The binder covers a broad, largely helical surface of an AraC-family transcriptional regulator from Brucella, which may be represented here by a single domain. The surface runs from a nonpolar patch on the target's first helix to a polar region of histidines, serines and basic side chains, and the binder lays two long helices across it. All the structures and binding changes that follow are a computer model's predictions, and none comes from an experiment.

Target sequence: MVLTNVVIRNAVMAYDTGGVQPGLSPYACRQIEAYLQENFRGPVSVPDMAAMLGISAGHFATCFRESFGQTPHRYLLKLRLDEAERCLRETDMPISEIAARLNFSSQSHLTTALRKYRRLTPGKIRQAGASKSRY

Starting binder: SMTPAERARRREFRRLVKSFLEQRDQIERQMVEQFEKYKRQRDSSENALAEYQRAMDALQDRLEALQERLVRQLIELARQQ

This is the structural model for those sequences.
């Protein structure tokens, strides 16, 4: 993903030399980062974030990708998977409860996302963190 | 000055990137539409979250496949030197 993102960014920049799309301002980036850090465990409203900035949802998606290098969906998923890994490593919380707390529709959805994007299973994560604490 | 071969490669480069940008825009607009659909349906459908997440995951997969395809196409174009 990182190498792919660099190649894509460079190609788009070379293509679009006369019409650079600006990202979010530094202030807007901080607002959006703070909102996501506070809210990633529950439902996140892309239209609401766009409204916070006074722009359309479509324009927000474009500006977000320019500033953060990925879609709002993928960025949110990264935050949720980071927290899921921490919970699995550091606590005995049931996997189904972790999924519910992080707004995954099921334990299976969380497990599939961990395998796809982290190439890990909950079992392997727990083995690496074994007996660190009780939930 | 550019040779005819170099001009042809530049035209193909621009074609590939333009097609990518159009498809990316379409996928990203569909993602926004899926969230708005979920917002309207979440109180009236018990499986709205699962449907939303399945649709968004599919759109994200399409976007990632699109990105990987462009990278392969650009590598192939560079190898034709």

Each step makes one or two edits to the incumbent, the best binder so far, and is judged against it.

What happens with phenylalanine in place of Leu49 and histidine in place of Gln60? On the binder's second helix, Leu49 rests against the target's Ser105, while Gln60 hydrogen-bonds to its Thr71 and lies against its His73. Predicted affinity falls sharply. The model cannot place this variant reliably, so there are no new contacts to read. Either ring might crowd its site, but the two edits cannot be separated.

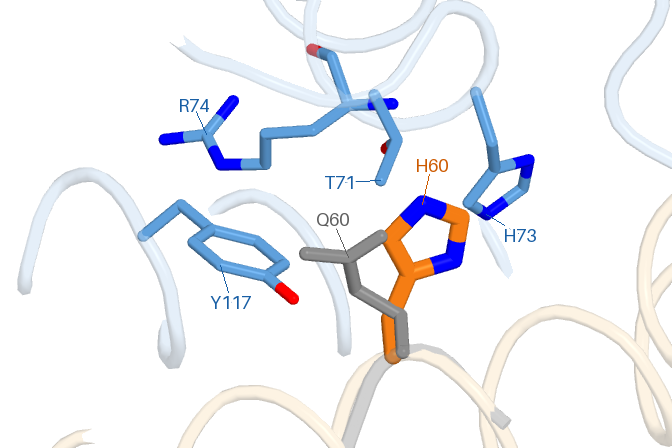
Histidine in place of Gln60, laid onto the earlier design's pose near the target's Thr71 and His73, with the old side chain gray, the new one orange and target residues blue. Throughout, dashed lines are the polar contacts of just the one model drawn; the text goes by what most predictions agree on, which may be fewer bonds.

How does the binder fare with tryptophan in place of Arg14 and leucine in place of Met56? Arg14, on the first helix, lies along the target's Tyr15 and hydrogen-bonds to its backbone; Met56, on the second, touches the target's His73. The pair is predicted to be severely damaging. Again no trustworthy pose emerges. Tryptophan lacks arginine's flexible reach and leucine is shorter than methionine, so either could be responsible.

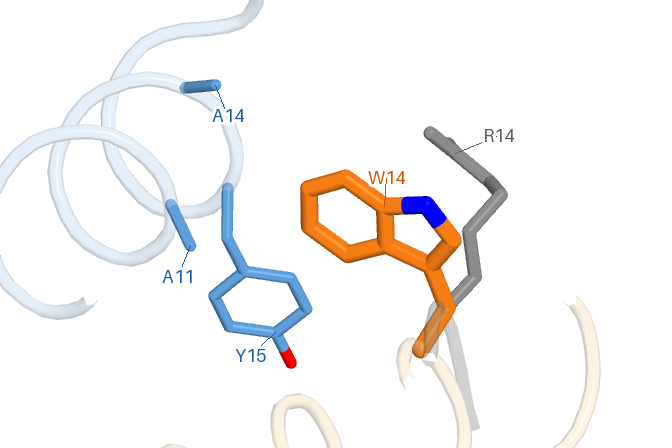
Tryptophan in place of Arg14, with the target's Ala11, Ala14 and Tyr15.

What about methionine in place of Gln60, the residue that meets the target's Thr71 and His73? Predicted binding is greatly reduced. Methionine still touches His73, but the bond to Thr71 is gone, as is the one from the binder's Asp57 to His73. The side chains are similar in length, which suggests that the amide matters, perhaps as part of a small polar network.

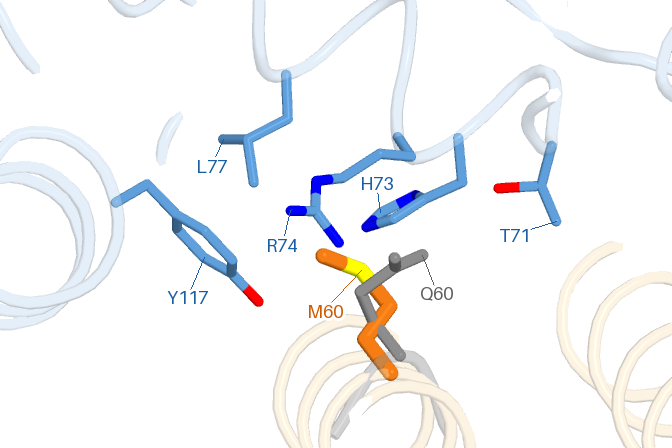
Methionine in place of Gln60, with the target's Thr71, His73 and Arg74.

What follows from phenylalanine in place of Leu70, which sits late in the second helix against the target's Ile8? Predicted affinity rises, and this variant becomes the incumbent. The ring keeps Ile8 and also reaches the target's Ala11. Alanine's small side chain leaves room above it, and the larger residue probably buries more of this nonpolar patch.

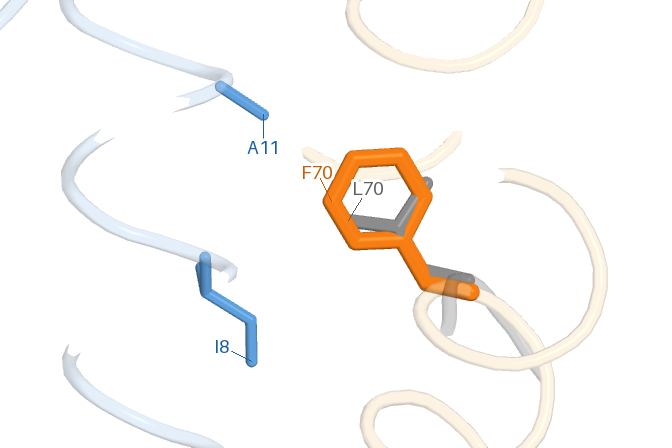
Phenylalanine in place of Leu70, with the target's Ile8 and Ala11.

Does anything change with glutamate in place of Asp43, a first-helix residue with no lasting hold on the target? Predicted binding is essentially unchanged, and the incumbent stays. Glutamate finds no steady partner either, as one might expect when the same charge merely extends a little farther.

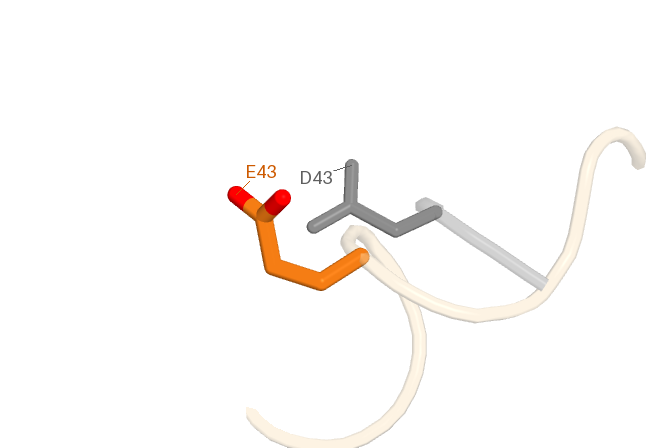
Glutamate in place of Asp43, with no target residue near enough to draw.

What of methionine in place of Leu21, together with leucine in place of Phe70? Leu21, on the first helix, nestles against the target's Val12 and Tyr15, and Phe70 covers its Ile8 and Ala11. Predicted affinity falls. Methionine keeps both partners, but position 70 loses Ala11, although the binder's Val17 now touches it. Undoing the earlier gain at position 70 probably explains at least part of the loss; methionine's own effect is unresolved.

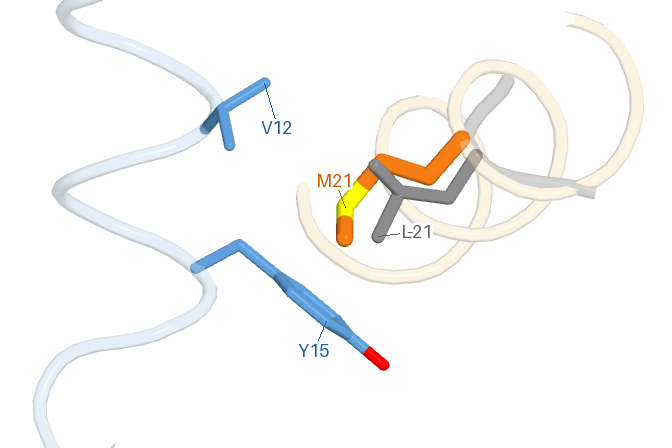
Methionine in place of Leu21, with the target's Val12 and Tyr15.

What does leucine in place of Met56 do by itself, at the contact with the target's His73? It is predicted to be highly damaging. Leucine still touches His73, and the binder's Gln53 even gains contact with the target's Ser105, so the contacts do not explain the loss. Possibly a flexible, unbranched chain fits the histidine ring better. This edit alone could account for the earlier result with tryptophan at position 14.

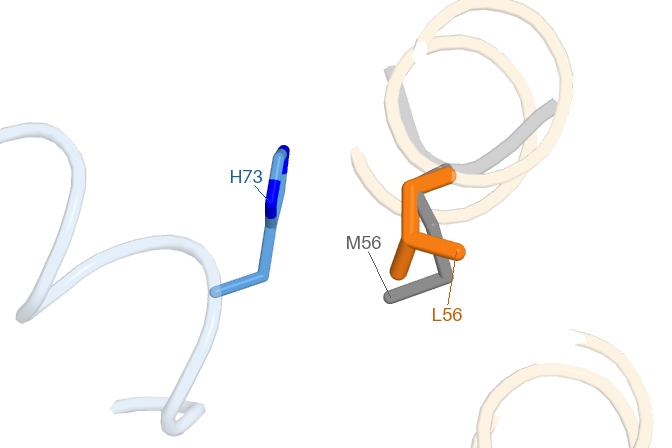
Leucine in place of Met56, with the target's His73.

How do histidine in place of Glu28 and asparagine in place of Gln53 work together? Glu28, on the first helix, forms a salt bridge with the target's Arg65. Gln53, on the second, hydrogen-bonds to the target's backbone at Asn103 and Ser105, and to Ser105 and His109 through their side chains. Predicted binding is far weaker, and the model settles on no dependable arrangement. Histidine removes the negative charge and asparagine pulls the amide back by one carbon; either might be costly.

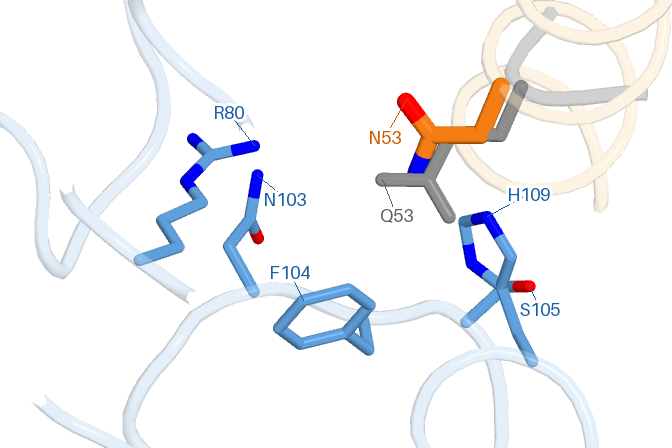
Asparagine in place of Gln53, laid onto the earlier design's pose near the target's Asn103, Ser105 and His109.

What comes of leucine in place of Asp61, the second-helix partner in a salt bridge with the target's Lys116? Predicted affinity falls steeply. Leucine leans on the lysine but cannot pair with its charge, the likeliest cause of the loss. Farther away, the binder's Arg14 also loses its bond to the backbone of the target's Tyr15.

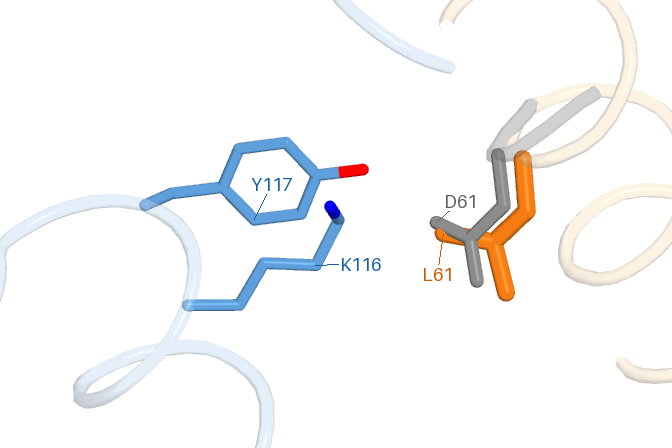
Leucine in place of Asp61, with the target's Lys116 and Tyr117.

What is the effect of glutamate in place of Gln53 and alanine in place of Val71? Gln53 holds the target's Asn103, Ser105 and His109, while Val71, late in the second helix, sits on its Val7 and Ile8. Predicted binding is reduced by a wide margin. No pose is certain enough to inspect. Glutamate cannot donate hydrogen bonds as the amide does, and alanine offers less nonpolar surface, so both edits are suspect.

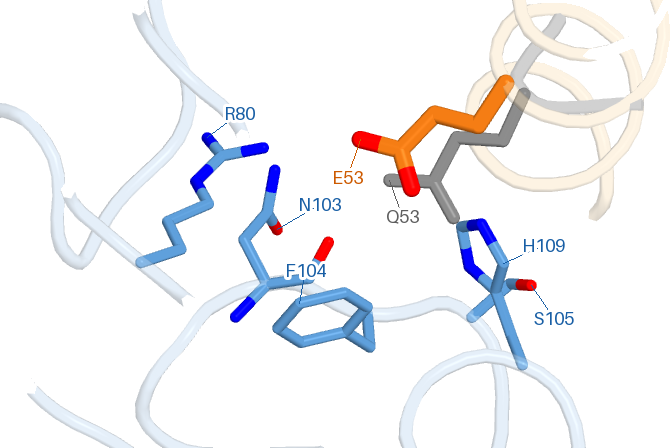
Glutamate in place of Gln53, laid onto the earlier design's pose near the target's Asn103, Ser105 and His109.

And leucine in place of Arg14, which meets both the side chain and the backbone of the target's Tyr15? The edit is predicted to be very damaging. Leucine touches the tyrosine but cannot hydrogen-bond to it. Among other shifts, the binder's Phe13 loses Tyr15 and its Glu64 loses a bond to the target's Tyr117. Arginine's long, polar-tipped chain may help seat this end of the binder.

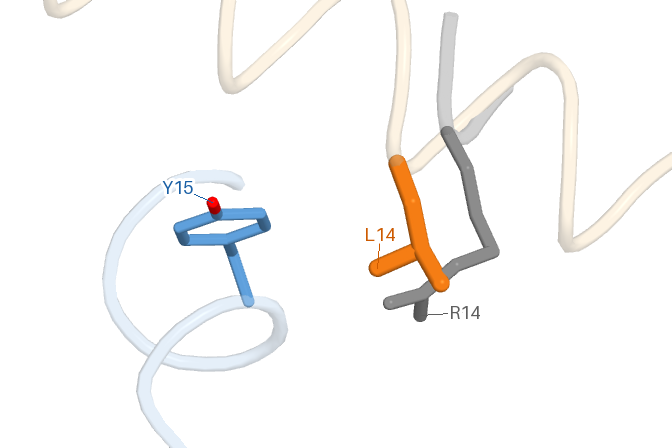
Leucine in place of Arg14, with the target's Tyr15.

Now consider the binder's Arg24, on the first helix, which lies against the target's Arg65 despite their like charges. What does glutamate in place of Arg24 do? Predicted affinity falls dramatically, and the variant has no credible pose. Simple charge pairing would suggest the opposite. Arginines can stack, however, and the binder's Glu28 already offers Arg65 a counter-charge, so the original arrangement may be more favorable than it looks.

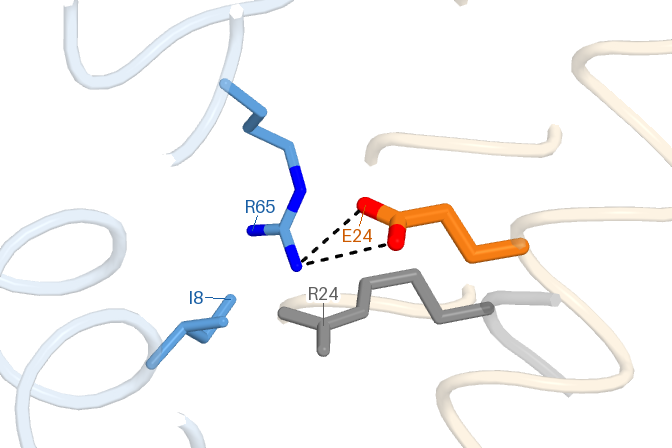
Glutamate in place of Arg24, with the target's Ile8 and Arg65.

What happens with alanine in place of Gln60, at the target's Thr71 and His73? Predicted binding is reduced. Alanine reaches neither and only grazes the target's Arg74, while the binder's Glu64 loses its bond to the target's Tyr117. Both alanine and methionine give up the Thr71 bond, which points again to the amide, though the contacts leave unclear why methionine costs more.

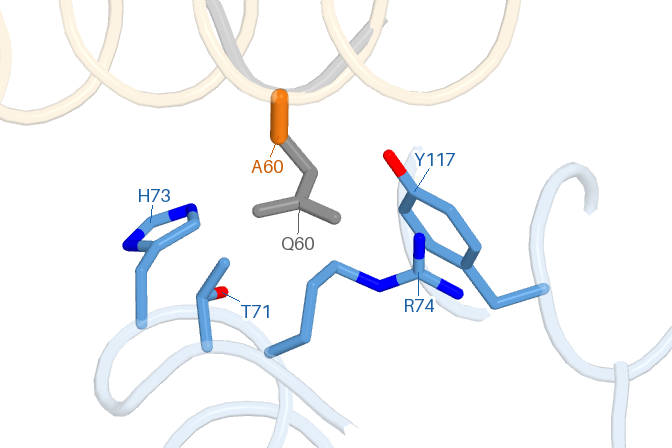
Alanine in place of Gln60, with the target's Thr71, His73 and Arg74.

How does methionine in place of Arg24 fare at the contact with the target's Arg65? This edit is predicted to be severely damaging, and the binder's position becomes uncertain. A long neutral chain removes the like charge yet serves no better than an acid, hinting that arginine's flat head group contributes something.

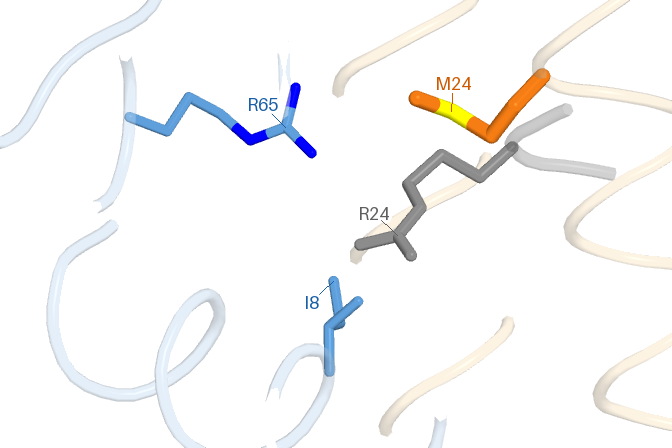
Methionine in place of Arg24, with the target's Ile8 and Arg65.

What about glutamate in place of Arg10 and aspartate in place of Phe35, both on the first helix? Arg10 has no stable partner, whereas Phe35 rests on the target's Val46 and Pro47. The pair is predicted to be advantageous, and both edits enter the incumbent. Glu10 remains free, and Asp35 touches the same two residues. The binder's Lys39 regains a salt bridge with the target's Asp48, present in the starting design, and its Leu49 meets the target's Asn103. A small repositioning or the more negative overall charge may help, but neither edit can be credited alone.

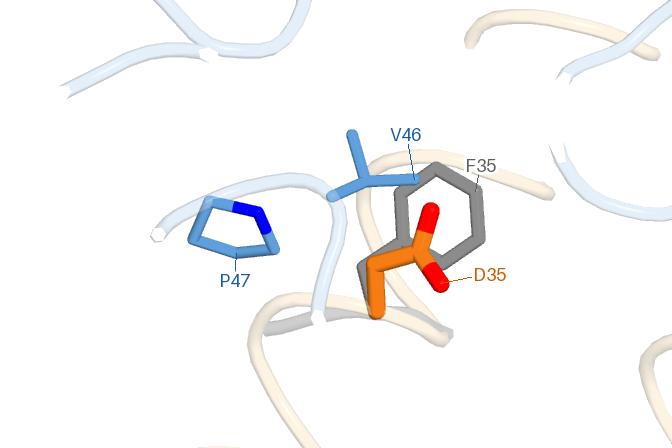
Aspartate in place of Phe35, with the target's Val46 and Pro47.

What does glycine in place of Ser45 bring, in the loop joining the binder's helices, where the serine makes no persistent target contact? Predicted binding is improved, and the glycine is carried forward. It has no steady partner either, but the binder's Arg42 now touches the target's Pro43, while its Asp35 leaves the target's Pro47. The effect is probably indirect: glycine allows backbone angles that may ease the turn.

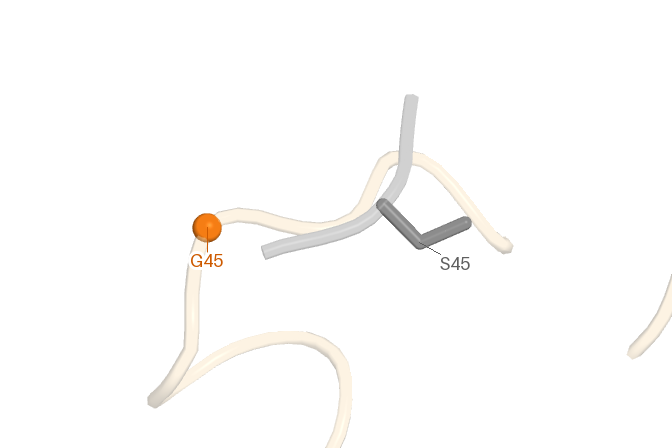
Glycine in place of the binder's Ser45, with the old binder laid onto the new pose and no target residue within drawing range.

What of isoleucine in place of Leu21, against the target's Val12 and Tyr15? The edit is predicted to be tolerated, with no clear gain, so the incumbent keeps leucine. Isoleucine holds both contacts, and the binder's Val17 and Phe20 pick up the target's Ala11 and Val12, respectively. Nonpolar bulk seems to matter more here than exact branching.

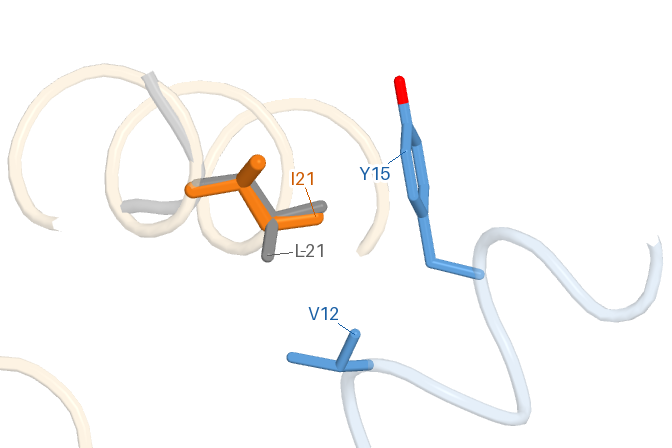
Isoleucine in place of Leu21, with the target's Val12 and Tyr15.

How do glutamate in place of Gln53 and alanine in place of Val71 behave in the present incumbent? Gln53 still bonds to the target's Asn103, Ser105 and His109, and Val71 still covers its Val7 and Ile8. Predicted affinity falls, though less steeply than before, and this time there is a pose to read. Glu53 keeps Ser105 and His109 but loses the Asn103 backbone, plausibly for lack of a donor. Ala71 only brushes the target's Thr4 and Val7, and the binder's Glu64 loses its links to the target's Lys116 and Tyr117. Either edit could contribute.

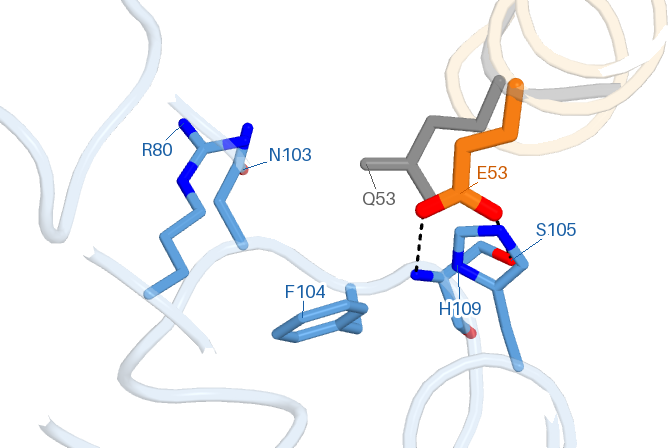
Glutamate in place of Gln53, with the target's Asn103, Ser105 and His109.

What follows from isoleucine in place of Arg24, next to the target's Arg65? Predicted binding is reduced. Isoleucine keeps that contact and the binder's Glu28 gains a hydrogen bond to the target's Thr62, but its Val17 loses the target's Val12. Acidic, flexible nonpolar and branched replacements all fall short, suggesting a preference for arginine itself that the contacts do not fully explain.

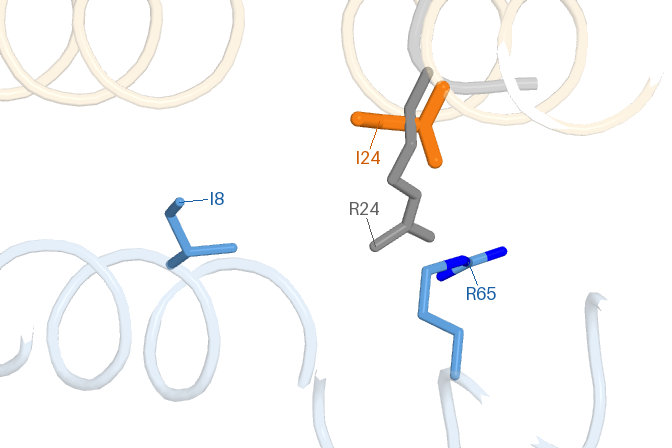
Isoleucine in place of Arg24, with the target's Ile8 and Arg65.

The best design overall has glutamate in place of Arg10, aspartate in place of Phe35, glycine in place of Ser45 and phenylalanine in place of Leu70. Its predicted binding is greatly improved over the start, and its interface is modelled with confidence.

Final binder: SMTPAERAREREFRRLVKSFLEQRDQIERQMVEQDEKYKRQRDSGENALAEYQRAMDALQDRLEALQERFVRQLIELARQQ

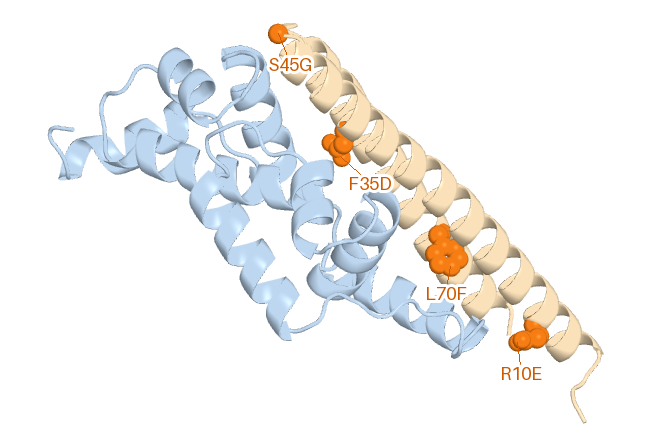
The whole final complex, with the target pale blue, the binder pale orange and the side chains that differ from the start as orange spheres.

So what does this target want? Over its Val7, Ile8, Ala11, Val12 and Tyr15, the predictions favor nonpolar cover: phenylalanine at binder position 70 and leucine or isoleucine at 21, supported by Phe13, Val17, Phe20 and Val71. In the polar region they favor the binder's Gln60 at the target's Thr71, Met56 at its His73 and Asp61 at its Lys116. The binder's Gln53 and Asp57 complete that network, although Gln53 is only ever changed alongside another residue and Asp57 is untested. Arginine is preferred at binder positions 14 and 24, facing the target's Tyr15 and Arg65. At the margins, the predictions favor a loop glycine at binder position 45, and Glu10 with Asp35 as a pair. They argue against trading hydrogen bonds or salt bridges for nonpolar contact, against treating leucine as interchangeable with Met56, and against removing Arg24 merely because a like charge lies nearby.